Target: plasmid stabilization system protein from Bacteroidia, possibly a single domain of it.

Target sequence: MEDYKISWTSRAVKDLRKIYNFYTEQIGEDKAFEIIQSLVNQVDILSDSKFVEIGAVDEQFSHLKRTYKKLIEHNIKITYRTSDNSNTVYINRVFDTRQNPNKNK

Starting nanobody, numbered sequentially along the chain: QVQLQESGGGLVQAGGSLRLSCAASGSVSVLYDLTWYRQAPGKQREWVATMEPGEPTKYASSVEGRFTLSRDNAKNTVYLQMNSLKPEDTAVYYCNLDQFGKEYWGQGTQVTVSS

The structures and binding outcomes below were all computed, and none was measured.

## Candidate 1: F100H

F100, in the nanobody's CDR3, packed against Y20, F33 and I36 on the target's helices. The prediction for F100H was reduced binding, and the starting design remained the parent. The complex could not be modelled with confidence. The smaller, more polar histidine ring was probably a poor match for this hydrophobic patch.

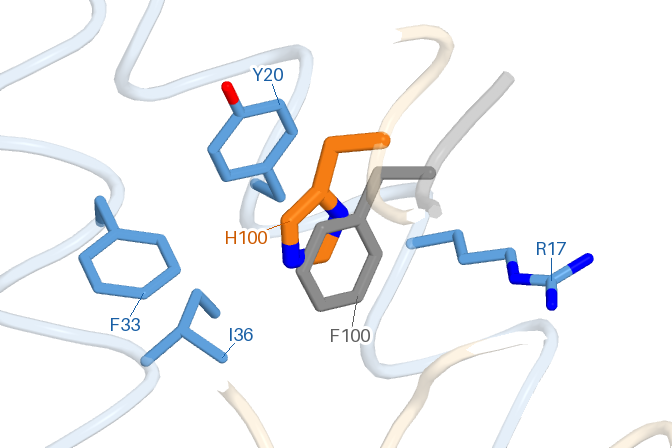
F100H near target R17, Y20, F33 and I36, with the old side chain gray, the new one orange and target residues blue. These views use one predicted model apiece and draw its polar contacts as dashes; the description keeps to bonds found in a majority of the models.

## Candidate 2: G54L

G54, in CDR2, only grazed target W8, T9 and S10. Given G54L, the model expected diminished binding, so the parent was retained. No reliable pose emerged. Leucine may have been too bulky here, or the loop may have needed glycine's backbone flexibility.

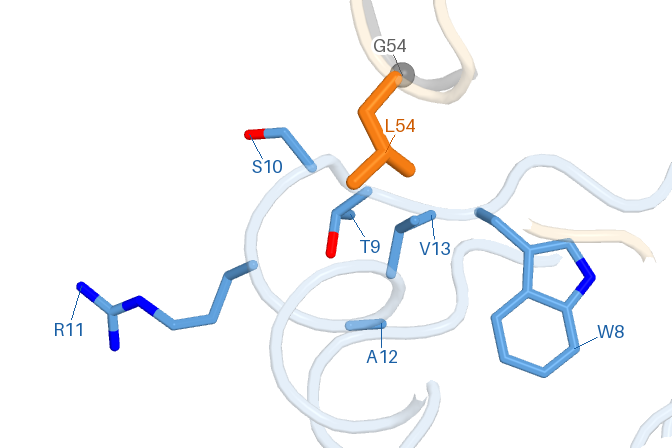
G54L laid onto the parent's pose, beside target W8, T9, S10 and V13.

## Candidate 3: V30R

V30, in CDR1, made marginal contact with target V40. Under V30R, predicted affinity went up, and this candidate became the parent. R30 formed a salt bridge with target D44, while binder L31 gained packing against V40 and binder F100 against L16. The long, positive side chain apparently reached an acidic partner unavailable to valine, and may have seated the hydrophobic contacts more closely.

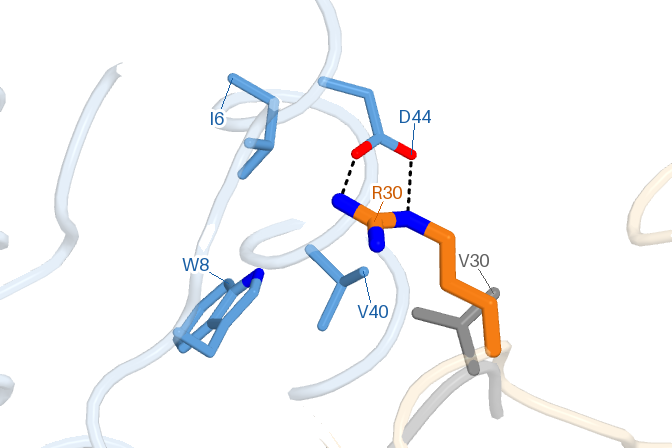
V30R with target I6, W8, V40 and D44.

## Candidate 4: S29N, Q99N, K102R

In CDR1, S29 hydrogen-bonded to target Q37. In CDR3, Q99 brushed target F33, and K102 packed and formed a salt bridge with target E29. Together, S29N, Q99N and K102R were predicted to benefit binding, and all were carried forward.

N29 kept the hydrogen bond to Q37, added a backbone one, and packed against Q37 and V40. N99 rested on F33, as did R102, which formed salt bridges with E29 and D30. Elsewhere, binder S27 traded its F33 contact for a hydrogen bond to Q37, binder D33 paired with target R17, and the F100 backbone hydrogen-bonded to Y20. The richer polar network plausibly helped, although this candidate could not apportion the credit.

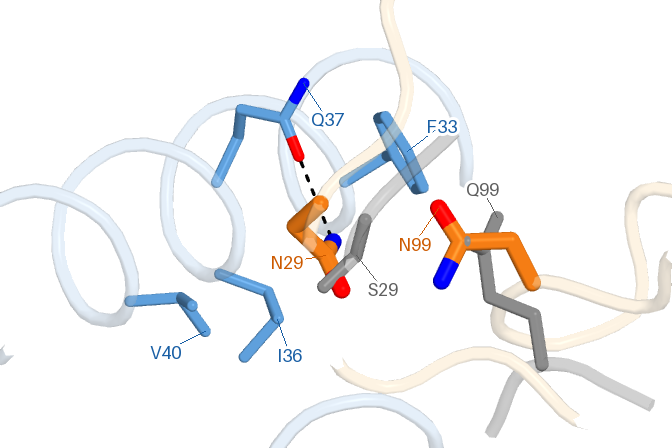
S29N and Q99N with target F33, I36, Q37 and V40.

## Candidate 5: G54H

G54 lay lightly against target W8, T9 and S10. The prediction for G54H was sharply reduced binding, and the parent stood. H54 packed against T9 and S10, but neighbouring binder E55 lost its hydrogen bond to S10. As with leucine, a side chain here may have distorted CDR2, outweighing any added packing.

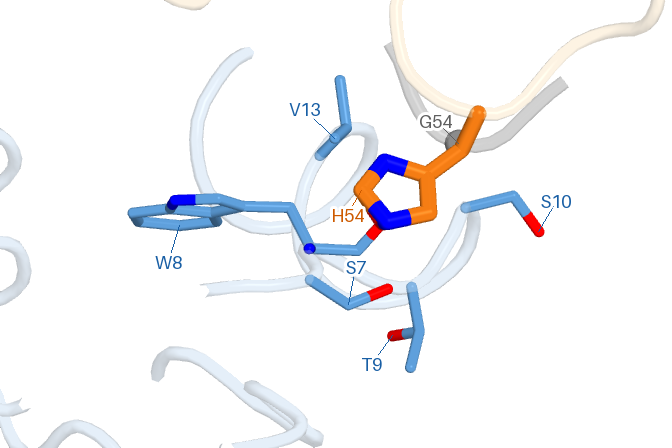
G54H beside target W8, T9, S10 and V13.

## Candidate 6: L34G, R102K

L34, in CDR1, had no persistent target contact, whereas R102 paired with target E29 and D30 and lay against F33. Given L34G and R102K, the model expected greatly diminished binding, and neither was kept. G34 likewise made no lasting contact, and K102 retained D30 and F33 but lost E29. The missing salt bridge could have been responsible, as could a loss of internal support from L34.

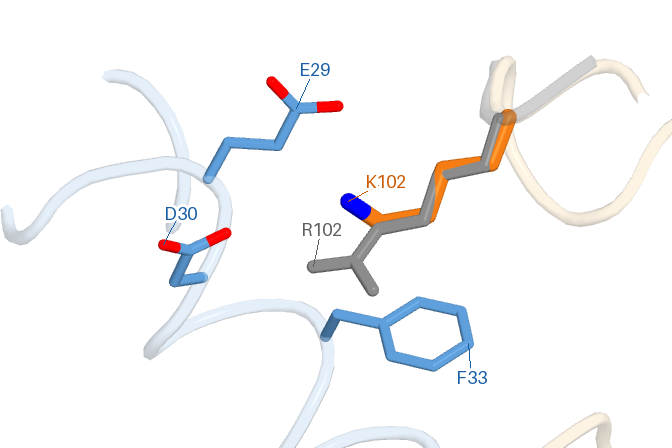
R102K with target E29, D30 and F33.

## Candidate 7: G54V, F100L

G54 skimmed target W8, T9 and S10. F100 packed among target L16, R17, Y20, F33 and I36, with a backbone hydrogen bond to Y20. Under G54V and F100L, predicted affinity fell steeply, leaving the parent unchanged. No dependable complex was obtained. Valine may have strained CDR2, and leucine may have underfilled the space taken by the phenyl ring, but their effects were inseparable.

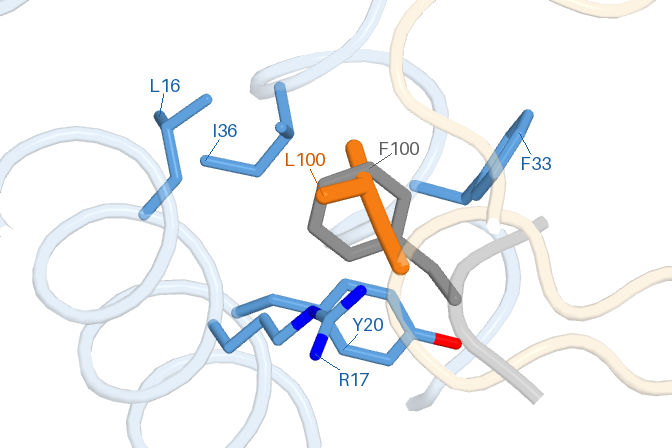
F100L among target L16, R17, Y20, F33 and I36.

## Candidate 8: N29L, R102Y

N29 hydrogen-bonded to target Q37 and packed against Q37 and V40, while R102 engaged target E29, D30 and F33. Relative to the parent, N29L with R102Y was predicted to be highly detrimental and was discarded. Its placement on the target was uncertain. Leucine lacks a hydrogen-bonding side chain and tyrosine lacks a positive charge, so either loop could have lost its polar hold.

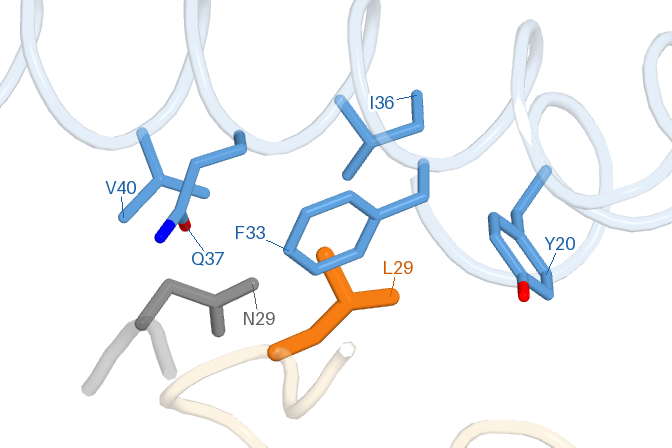
N29L near target F33, I36, Q37 and V40.

## Candidate 9: R102K

R102, which linked target E29 and D30 and packed on F33, was changed alone. The prediction for R102K was much weaker binding, so arginine stayed. K102 again kept D30 and F33 and lost the salt bridge to E29. Charge alone thus seemed insufficient: arginine's broad guanidinium group probably spanned the adjacent carboxylates better than lysine's amine. This substitution could have accounted for the decline in candidate 6 without L34G.

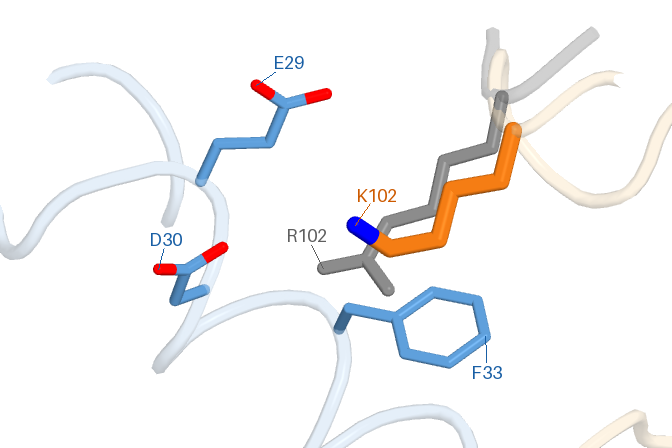
R102K beside target E29, D30 and F33.

## Candidate 10: S27D, D33N, R102L

In CDR1, S27 hydrogen-bonded to target Q37 and D33 formed a salt bridge with target R17. R102 paired with target E29 and D30. Given S27D, D33N and R102L, the model expected severely diminished binding, and the parent was kept. The binder had no well-defined pose. Neutralizing positions 33 and 102 removed the charges needed for their salt bridges, a plausible cause, while the effect of S27D remained unknown.

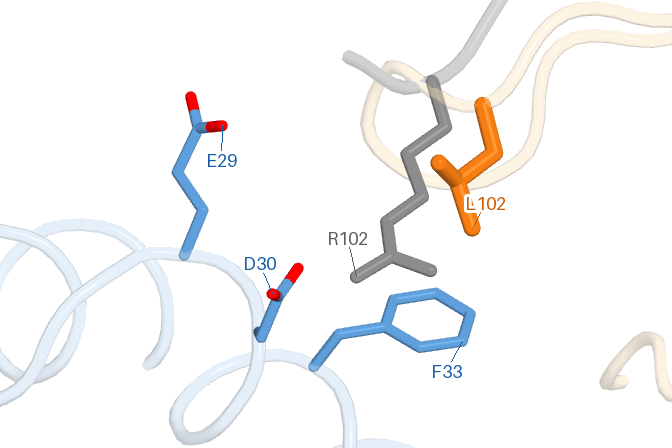
R102L with target E29, D30 and F33.

## Candidate 11: L31M

L31, in CDR1, packed against W8 on a target strand and V40 on a target helix. Under L31M, predicted affinity went down, and leucine was retained. M31 preserved those contacts and also reached target V13 and L16, so the contacts did not explain the decline. Methionine's greater flexibility may have carried a cost.

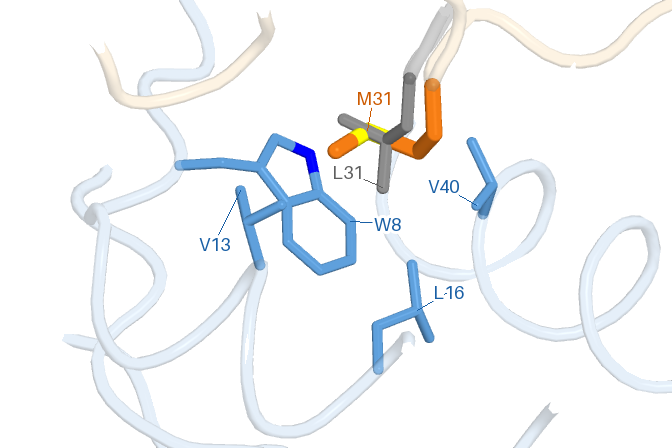
L31M among target W8, V13, L16 and V40.

## Candidate 12: G54H, N99I

G54 sat at the margin of target W8, T9 and S10, and N99 packed against target F33. G54H with N99I was predicted to be strongly detrimental relative to the parent, which was retained. The model gave no trustworthy pose. Because G54H alone had already caused a large predicted loss, little could be inferred about isoleucine at position 99.

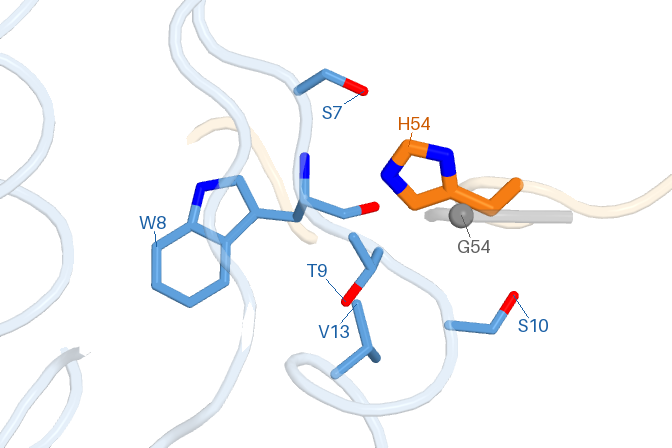
G54H near target W8, T9, S10 and V13.

## Candidate 13: V28P, N29S, F100L

V28, in CDR1, scarcely contacted target Q37, N29 engaged Q37 and V40, and F100 filled the patch around target Y20, F33 and I36. The prediction for V28P, N29S and F100L together was greatly reduced binding, and none was adopted. The binding arrangement was unresolved. Proline could have reshaped CDR1, serine offered less packing surface, and leucine removed the aromatic ring, so no single cause could be assigned.

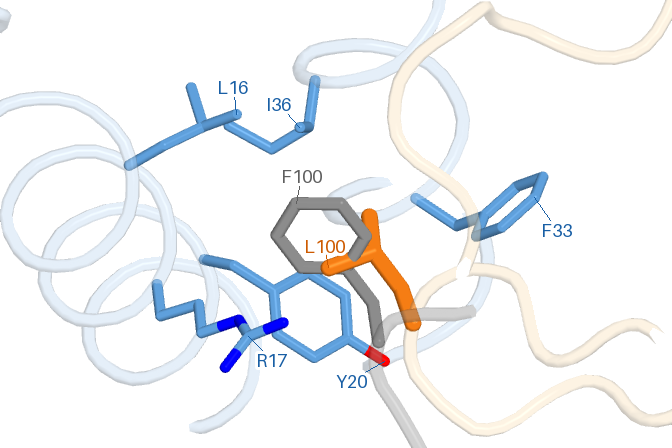
F100L with target L16, R17, Y20, F33 and I36.

## Candidate 14: V28S, R102M

V28 lay at the edge of target Q37, while R102 contacted target E29, D30 and F33. Given V28S and R102M, the model expected far poorer binding, and the parent stood. No convincing pose was found. Methionine approximates arginine's length but cannot form salt bridges, which probably mattered, although V28S was not tested separately.

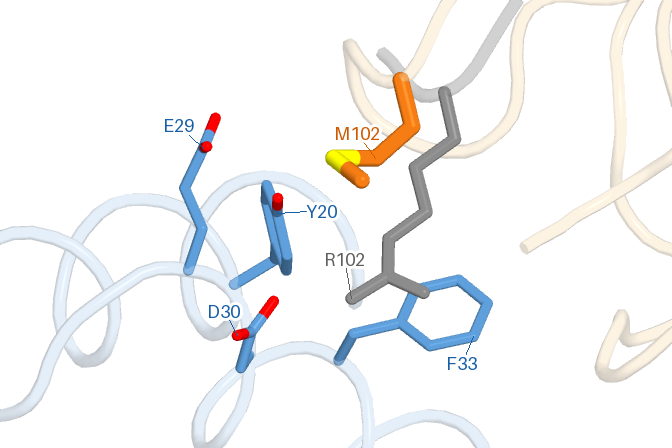
R102M near target Y20, E29, D30 and F33.

## Candidate 15: R102W

R102 combined salt bridges to target E29 and D30 with packing on F33. Under R102W, predicted affinity dropped sharply, and the substitution was rejected. The binder could not be placed reliably. Tryptophan might in principle stack on F33, but a bulky, neutral ring apparently could not replace arginine's pairing with the acidic residues.

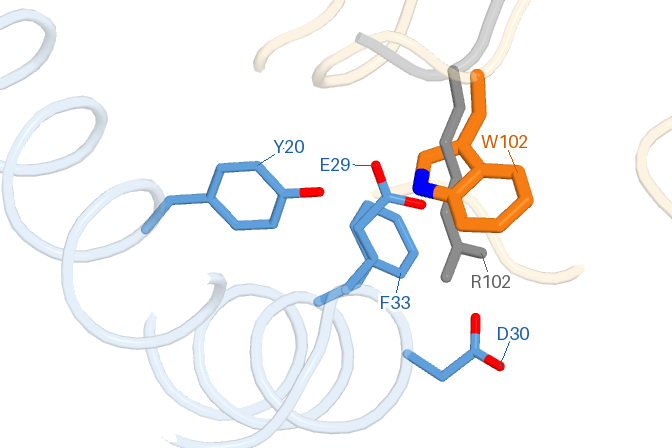
R102W beside target Y20, E29, D30 and F33.

## Candidate 16: N29T, L31V, R102Y

N29 contacted target Q37 and V40, L31 packed against W8 and V40, and R102 engaged E29, D30 and F33. The combination of N29T, L31V and R102Y was predicted to be very detrimental, so the parent was unchanged. The modelled complex was again uncertain. Losing arginine fitted the earlier declines, though the β-branched replacements in CDR1 may also have reached their partners poorly.

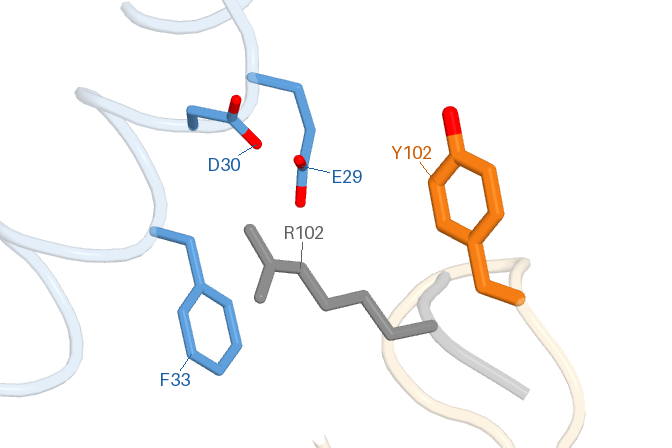
R102Y laid onto the parent's pose, near target E29, D30 and F33.

## Candidate 17: S27N, D98K

S27 hydrogen-bonded to target Q37, and D98, in CDR3, had no persistent target contact. The prediction for S27N with D98K was enhanced binding, and both were carried forward. N27 kept the hydrogen bond and added packing against target F33. K98 made no lasting contact, and binder E55 lost its hydrogen bond to target S10, suggesting that this bond was dispensable. Asparagine's extra reach may have helped, as may the charge reversal in the loop that approached E29 and D30, but neither substitution was isolated.

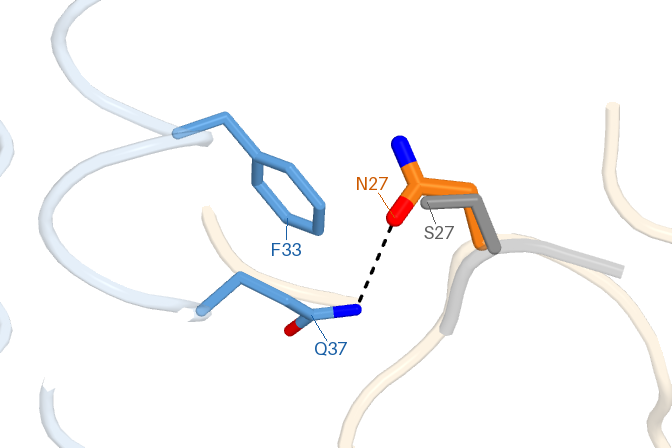
S27N with target F33 and Q37.

## Final design

Candidate 17 was the best design overall, carrying S27N, S29N, V30R, D98K, Q99N and K102R. It was predicted to bind far better than the starting nanobody, with moderate confidence in the modelled interface.

Final sequence: QVQLQESGGGLVQAGGSLRLSCAASGNVNRLYDLTWYRQAPGKQREWVATMEPGEPTKYASSVEGRFTLSRDNAKNTVYLQMNSLKPEDTAVYYCNLKNFGREYWGQGTQVTVSS

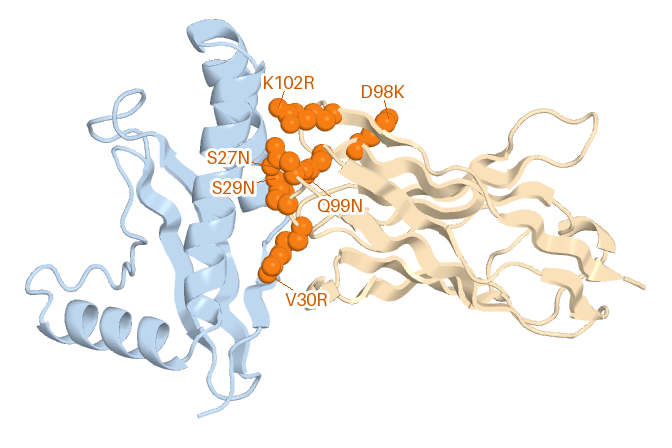
The final complex, with the target pale blue, the binder pale orange and side chains that differ from the start shown as orange spheres.

## What the target wanted

The predictions favored a hydrophobic centre flanked by polar contacts, supplied by CDR1 and CDR3 on a largely helical target surface. At the centre, they favored phenylalanine at binder position 100, against target L16, R17, Y20, F33 and I36, and leucine at position 31, against W8 and V40.

Around it, they favored arginine at binder position 30 for target D44 and at position 102 for E29 and D30, while binder D33 paired with R17. Asparagines at positions 27 and 29 hydrogen-bonded to target Q37, and asparagine at 99 packed on F33. These asparagines and K98 were supported only in combination with other substitutions.

The predictions argued against replacing binder R102, even with lysine, adding bulk at G54, placing histidine at position 100, or exchanging L31 for methionine. Touching more of the target did not by itself improve predicted binding.